The target is a thiamine-binding protein domain-containing protein, with this sequence: MTNERKEDGDKGRSGSHEYINTVAAVAIAPSGAGEELSKYVAQAVGVIRDSGLKNETNAMFTNIEGDLDDVLRVVRDAALRLASQGHRTGVSLKLDIRPGFRNQMERKPQLVDELLSGQAQSER

We start from a 64-residue minibinder: SMSPAERVKRALERQQKPGLEVRVSFDVGGMEFDIEITADDPRDLYEVFEKAARLLRAKAEERR

Predicted structure:
């Protein structure tokens, strides 16, 4: 008899709760300097890139889009990649949580560009 | 009881240890929240992030 009831089909499934669209801007880096810093930053970003979630890395942040639980899980795992190596690890995280939305990493900058260009488009 | 010098030493030791410091800023339906998460033990990250996800999901559902 085992008291280890595996709920593999229930835990972390999107079917156990409603999808909630979330865009994150995250920066993960250890205390440290020089070329070693870039190596560890790349490790954390690698976790995000391997996650299967939509992502894009710019000069300051990596953006991620997905379900709220998945986004937070991926950020946690990226931070753990560095913290588990004994580094003091910093995480800067901003979340934009919008139930009922999709593709906000594309649509948000597109809307800004359209507004700045003065274009009125009805297909929004 | 712990002396002032011992308190400073412990604070410095905590600052030097491996761990996680997370600053979160988020917007749910026009309400902005800031969350700071500190964990001295990487294993606590699982519980902290799971609790954060539950809180944030509940808050997002209120604003629907």
């Amino acid at each position: 008899m085992t008291n280890e009831r595996k709920e593999d089909g229930d835990k972390g499934r999107s079917g156990s709760h409603e999808y909630i669209n979330t865009v994150a801007a995250v920066a993960i880096a250890p205390s440290g300097a020089g070329e070693e810093l870039s190596k560890y930053v790349a490790q954390a970003v690698g976790v995000i890139r391997d996650s299967g979630l939509k992502n894009e890395t710019n000069a300051m942040f990596t953006n991620i889009e997905g379900d709220l639980d998945d986004v937070l899980r991926v950020v946690r795992d990226a931070a753990l990649r560095l913290a588990s190596q004994g580094h003091r690890t910093g995480v800067s995280l901003k979340l934009d949580i919008r139930p009922g939305f999709r593709n906000q990493m594309e649509r948000k900058p597109q809307l800004v560009d359209e507004l700045l260009s003065g274009q009125a488009q009805s297909e929004r | 009881s712990m002396s002032p010098a011992e308190r400073v030493k412990r604070a410095l030791e905590r600052q030097q240890k491996p761990g996680l410091e997370v600053r979160v800023s988020f917007d749910v339906g026009g309400m902005e929240f800031d969350i700071e998460i500190t964990a001295d033990d990487p294993r606590d990250l699982y519980e902290v992030f799971e609790k954060a996800a539950r809180l944030l999901r509940a808050k997002a559902e209120e604003r629907r």

The target site combines a helical face, running from Leu68 to Ser84, with a strand from Thr89 to Arg98 and nearby loop residues such as His17, Glu18, Ile20 and Arg88. Every structure and change in binding described here is computed, and none has been measured.

Could K17R, M31R, A52L and A53R together weaken the interaction? Unlikely; they are predicted to strengthen it greatly, and the result becomes the parent sequence. The starting design has no reliable docking position. Now, on the binder's second helix, Arg53 forms a salt bridge with target Asp69 and rests against target Leu72, which the new Leu52 grazes. In the binder's loops, Arg17 brushes target Arg88 and Arg31 makes no lasting contact. The bridge plausibly helps, but no mutation is tested alone.

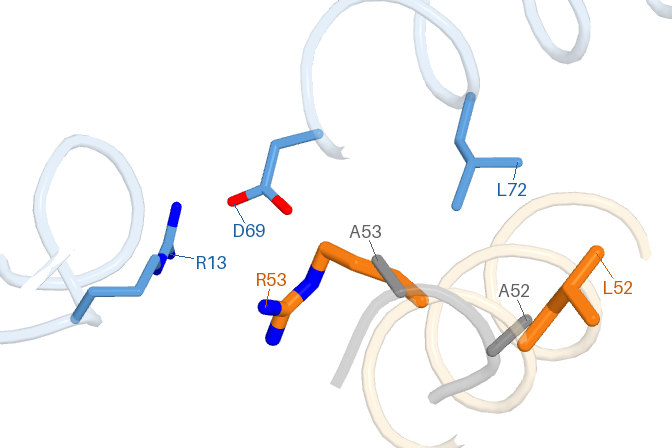
Binder mutations A53R and A52L near target Arg13, Asp69 and Leu72, with old side chains gray, new ones orange and target residues blue. Dashes in these pictures mark polar contacts in a single prediction; a bond that most other predictions lack is treated as absent in the text.

Is this binder improved by Q15H, E21G, L45E and R57Q? It appears not; predicted binding worsens sharply, and we keep the parent. No dependable pose remains. Binder Arg57 had bridged to target Asp67 and Asp69, Glu21 had bridged to target Arg88, and Leu45 had lain against target Ala79 and Leu80. Losing those charges and that hydrophobic contact probably matters more than changing Gln15, which only skimmed the target.

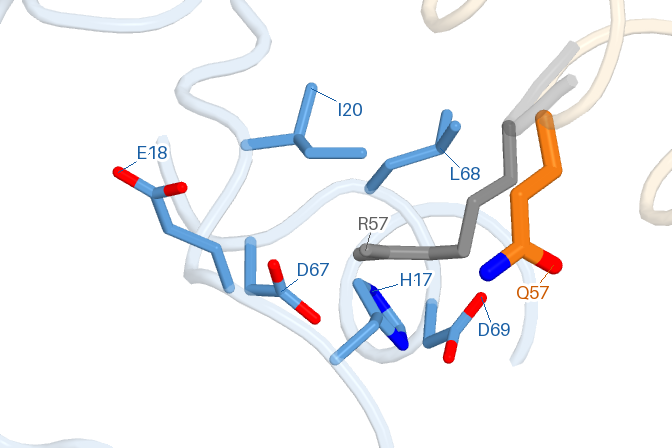
R57Q beside target His17, Glu18, Ile20, Asp67, Leu68 and Asp69.

In what direction, if any, would E32D and F49Q move binding? Steeply downward, by prediction, again without a reliable pose. Glu32, on the binder's second strand, had scarcely reached target Lys94, whereas its helical Phe49 had covered target Leu72, Val75 and Arg76. Polar glutamine seems a poor substitute for a ring on that largely hydrophobic patch.

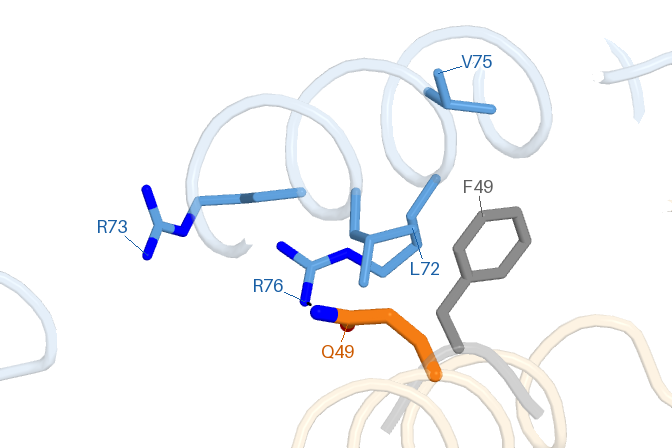
F49Q beside target Leu72, Arg73, Val75 and Arg76.

If we introduced L45F and R53E, should we expect improvement? No, expect a decline. On the binder's second helix, Glu53 puts a negative charge beside target Asp69, likely turning attraction into repulsion. The bulkier Phe45 keeps target Leu80 and reaches Ala83, but gives up Arg76 and Ala79.

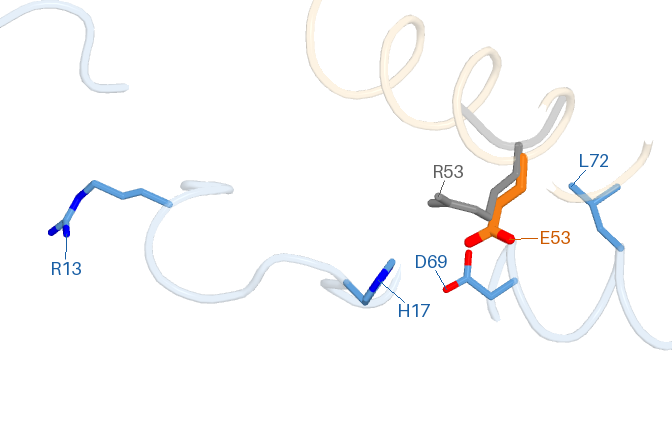
R53E beside target Arg13, His17, Asp69 and Leu72.

Do E21S and A60K help, hurt or make no difference? They hurt predicted binding. Ser21, on the binder's first strand, retains backbone hydrogen bonds to target Thr89 and Val91 but loses the bridge to Arg88. Binder Lys60 still touches target Ile20 and adds a bridge to Glu18 and contact with Pro99, while binder Leu56 leaves target Leu72. The gains apparently do not cover the losses.

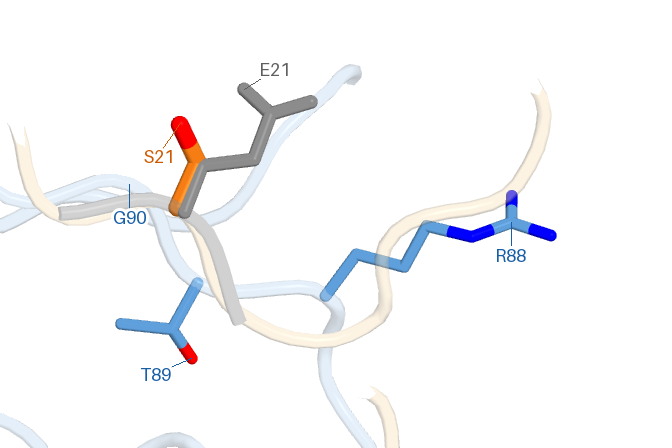
E21S beside target Arg88, Thr89 and Gly90.

How do L20V and R63A change binding? They give it a large predicted boost and are carried into the parent sequence. On the binder's first strand, Leu20 only brushed target Arg88, Thr89 and Val91, while Val20 settles against Thr89. Valine's branched shape suits strands, which may help. Binder position 63 has no steady contact either way, and some packing elsewhere disappears, so the contacts hardly explain so large a gain.

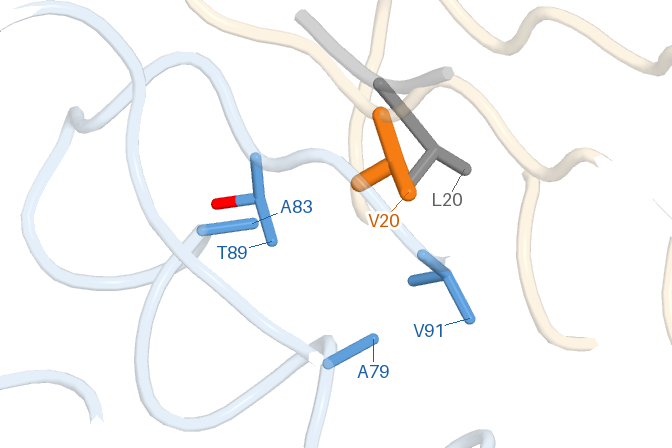
L20V beside target Ala79, Ala83, Thr89 and Val91.

Could E32P, P42V, L56E and R64I weaken the interaction? Yes, they likely weaken it severely. Binder Leu56 had nestled against target Leu68, Leu72 and Ile97; glutamate keeps only Ile97 and brings charge to an oily surface, a probable cost. Binder Pro32 loses a bridge to target Lys94, and the terminal Ile64 trades one to target Glu18 for contact with Pro99. Binder Val42 touches target Ala83 as proline did.

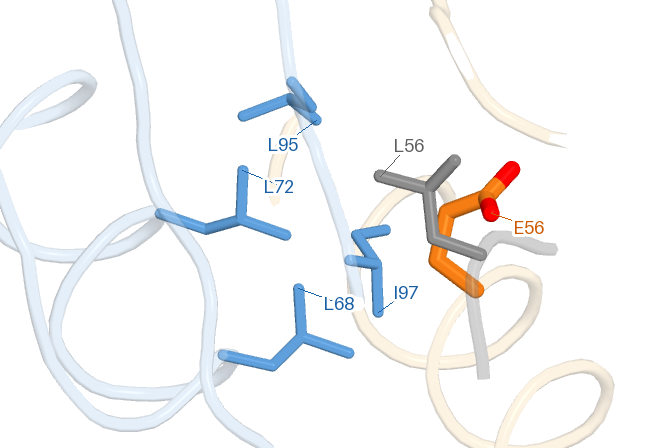
L56E beside target Leu68, Leu72, Leu95 and Ile97.

Is the binder improved by R14L and D27E? It appears not; predicted binding hardly changes, so the parent stays. Position 14, on the binder's first helix, grazes target Arg88 either way. Its loop residue 27 comes near the like charge of target Asp96 but keeps its hydrogen bonds to Leu95 and Ile97, which use backbone atoms common to both acids.

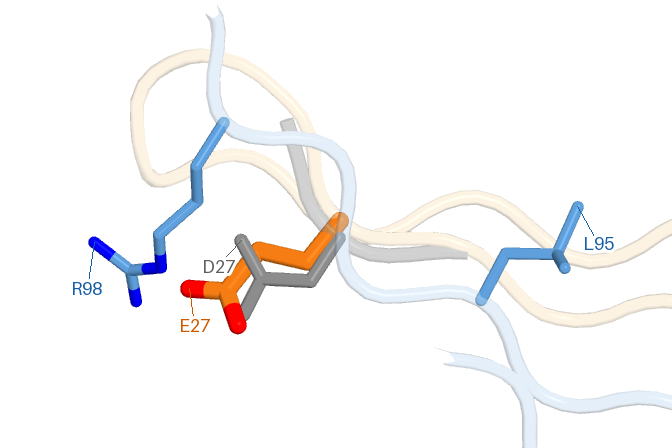
D27E beside target Leu95 and Arg98.

Which way would R57E and R64F move binding? Downward, the prediction says. Binder Arg57 had bridged to target Asp67 and Asp69 and hydrogen-bonded to His17 and the Glu18 backbone; glutamate merely skims target Ile20 and Leu68. Binder Phe64 exchanges the Glu18 bridge for contact with target Pro99. This acidic region seems to want positive partners.

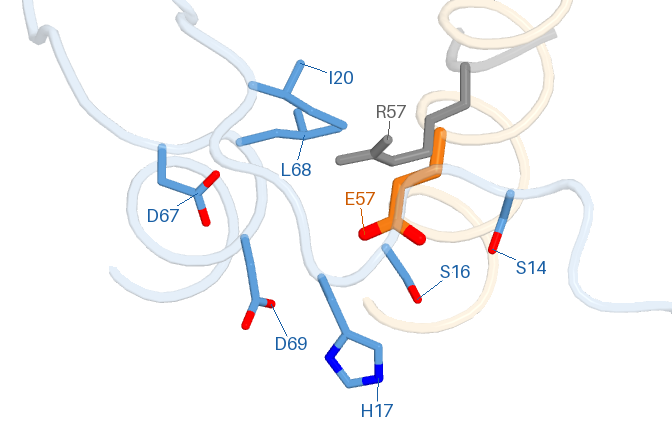
R57E beside target Ser14, Ser16, His17, Ile20, Asp67, Leu68 and Asp69.

Should we expect improvement from V28P and R54V? Yes, a large one is expected, and both join the parent sequence. Binder loop residue 28 loses its contact with target Ile97, and helix residue 54 has no steady contact before or after. However, the pose shifts: binder Gly19 and Glu21 release their backbone bonds to the target strand, and binder Arg31 gains one to Ile97. Proline may restrict the loop in a way that favors this arrangement, but the contacts do not settle the cause.

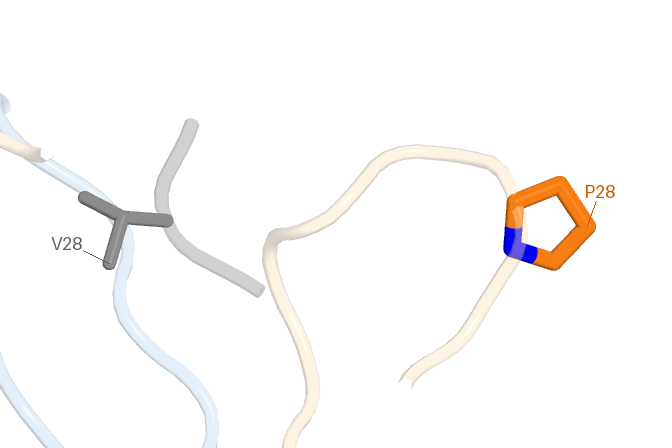
V28P, with the old binder laid onto the new pose and no target residue close enough to draw.

Are F49D and R64F helpful, harmful or neutral? Very harmful, as modelled. Binder Asp49 gains a bridge to target Arg76 but abandons Val75 and Val91, and binder Glu50 loses its own bridge to Arg76. Binder Phe64 again forfeits the bridge to target Glu18. As with glutamine, a polar residue at 49 seems unable to replace the ring, though neither is tested alone.

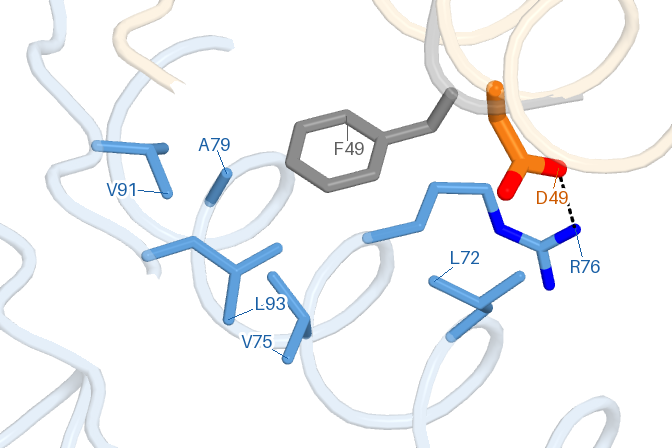
F49D beside target Leu72, Val75, Arg76, Ala79, Val91 and Leu93.

What do E32K, T38Y, A39L and E61Q do to binding? They are predicted to leave it about as it is, and none is kept. On the binder's second strand, Lys32 loses a bridge to target Arg98 and exchanges a like-charge neighbor, Asp96, for another, Lys108. Tyr38 keeps target Gly90 but not Arg88, and Leu39 retains the backbone bond to target Thr89. Binder position 61 stays peripheral. Small gains and losses may cancel.

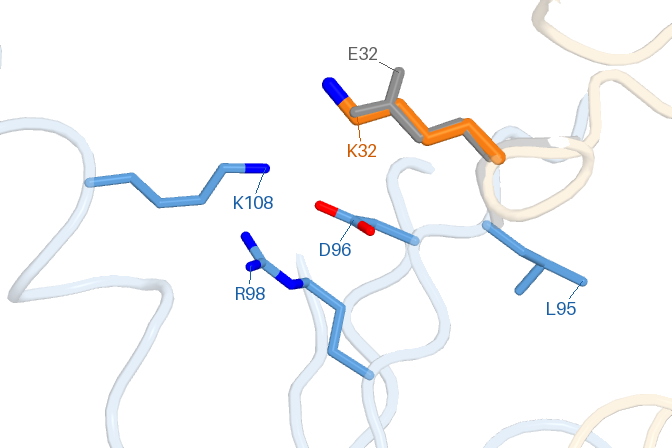
E32K beside target Leu95, Asp96, Arg98 and Lys108.

Could I35V, E36W, A39E and L56E weaken the interaction? Yes, a large loss is predicted. The binder's strand keeps its backbone bonds at 35 and 39, but the shorter Val35 stops packing against target Leu93, and Trp36 loses the hydrogen bond to target Ser92. Binder Glu56 again sets a charge against hydrophobic target residues, here Leu68 and Ile97. Any of these could contribute.

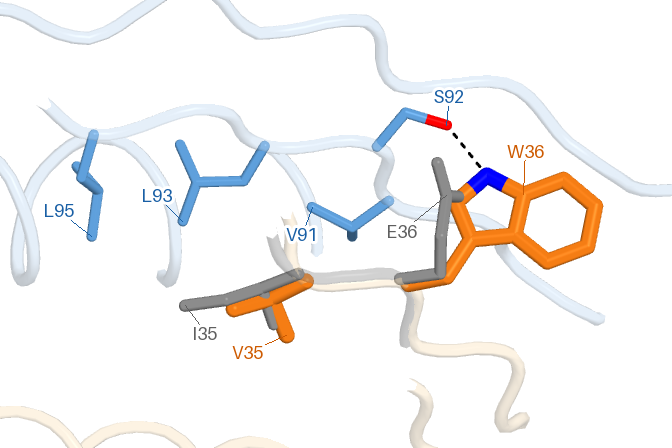
I35V and E36W beside target Val91, Ser92, Leu93 and Leu95.

Do I37W and L52V improve the binder? It appears not; predicted binding worsens. On the binder's strand, Trp37 adds packing against target Val91 and Leu93, and its helical Val52 still touches target Leu72. Yet binder Ile35, Pro42 and Tyr46 lose contact with target Leu93, Ser84 and Leu80, respectively. The large ring may crowd its neighbors.

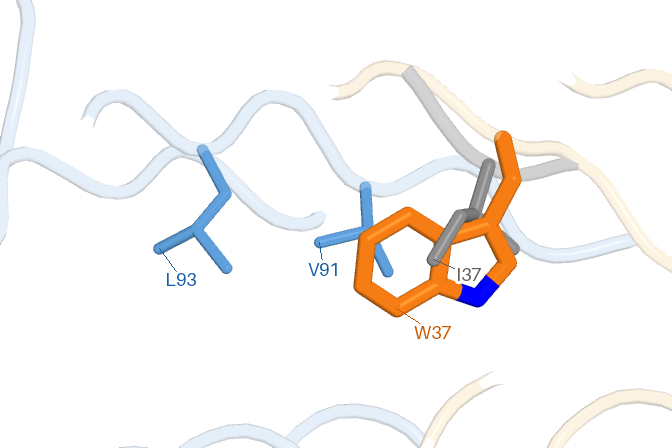
I37W beside target Val91 and Leu93.

Where would D34N and D40F move binding? Nowhere much; it is predicted to stay put, and so does the parent. Binder strand residue 34 loses its bridge to target Lys94, and loop residue 40 loses its bridge to target Arg88 while still lying against it. These bridges appear dispensable, perhaps because water competes for the charges or the new ring compensates.

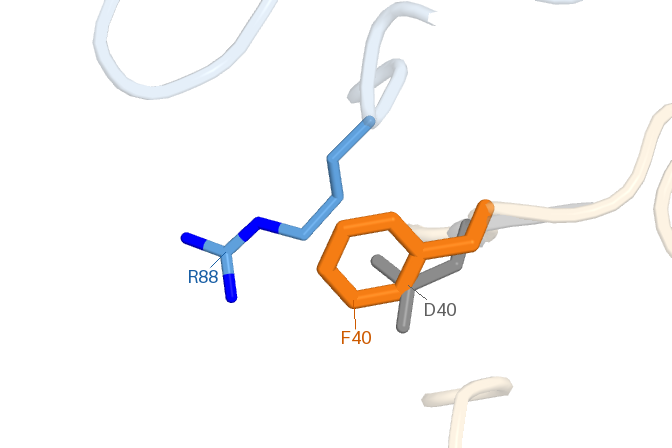
D40F beside target Arg88.

With E21D, E36D, A39K and R64A, should we expect improvement? No, expect a steep decline. Binder Ala64 loses the bridge to target Glu18, and Asp21 loses a faint contact with target Arg88. Binder Asp36 keeps its hydrogen bond to target Ser92 but not its packing, while Lys39 keeps the backbone bond to target Thr89. Every replacement of binder Arg64 has accompanied a decline, suggesting its bridge matters, though other mutations always came along.

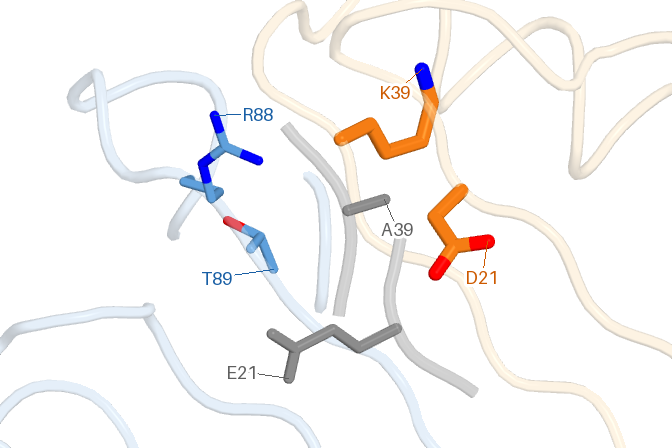
A39K and E21D beside target Arg88 and Thr89.

The best design carries K17R, L20V, V28P, M31R, A52L, A53R, R54V and R63A, and is predicted to bind far better than the start, with a confidently modelled interface: SMSPAERVKRALERQQRPGVEVRVSFDPGGREFDIEITADDPRDLYEVFEKLRVLLRAKAEEAR

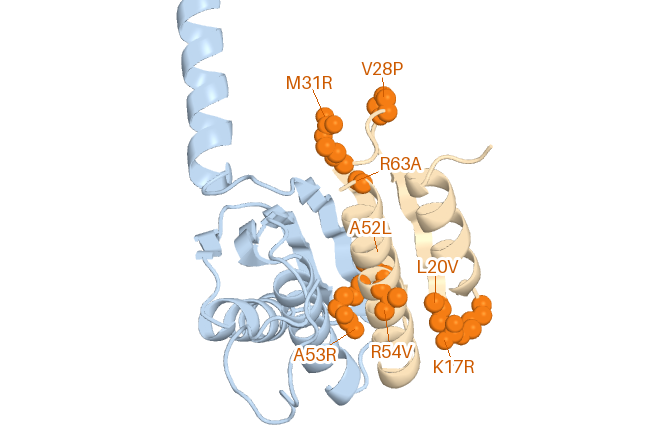
The final complex, with the target pale blue, the binder pale orange and side chains that differ from the start as orange spheres.

So what does this target want? The predictions favor a binder strand, residues 31 to 39, paired through its backbone with target Thr89 to Ile97, with Ile35 against target Leu93 and Glu36 against Ser92. Beside it, they favor a helix presenting hydrophobic Leu45, Phe49, Leu52 and Leu56 to the target surface formed by Leu68, Leu72, Val75, Ala79, Leu80, Val91 and Ile97. They also favor arginines at binder positions 53, 57 and 64, facing target Asp67, Asp69 and Glu18.

Judging from mutations made in groups, the predictions disfavor polar or charged residues at binder positions 45, 49 and 56, acids at 53 and 57, and perhaps extra bulk at 37 or charge at 39. Salt bridges from binder positions 32, 34 and 40 look more negotiable. Finally, they favor keeping Val20 with Ala63 and Pro28 with Val54, pairs that bring large computed gains despite little direct contact.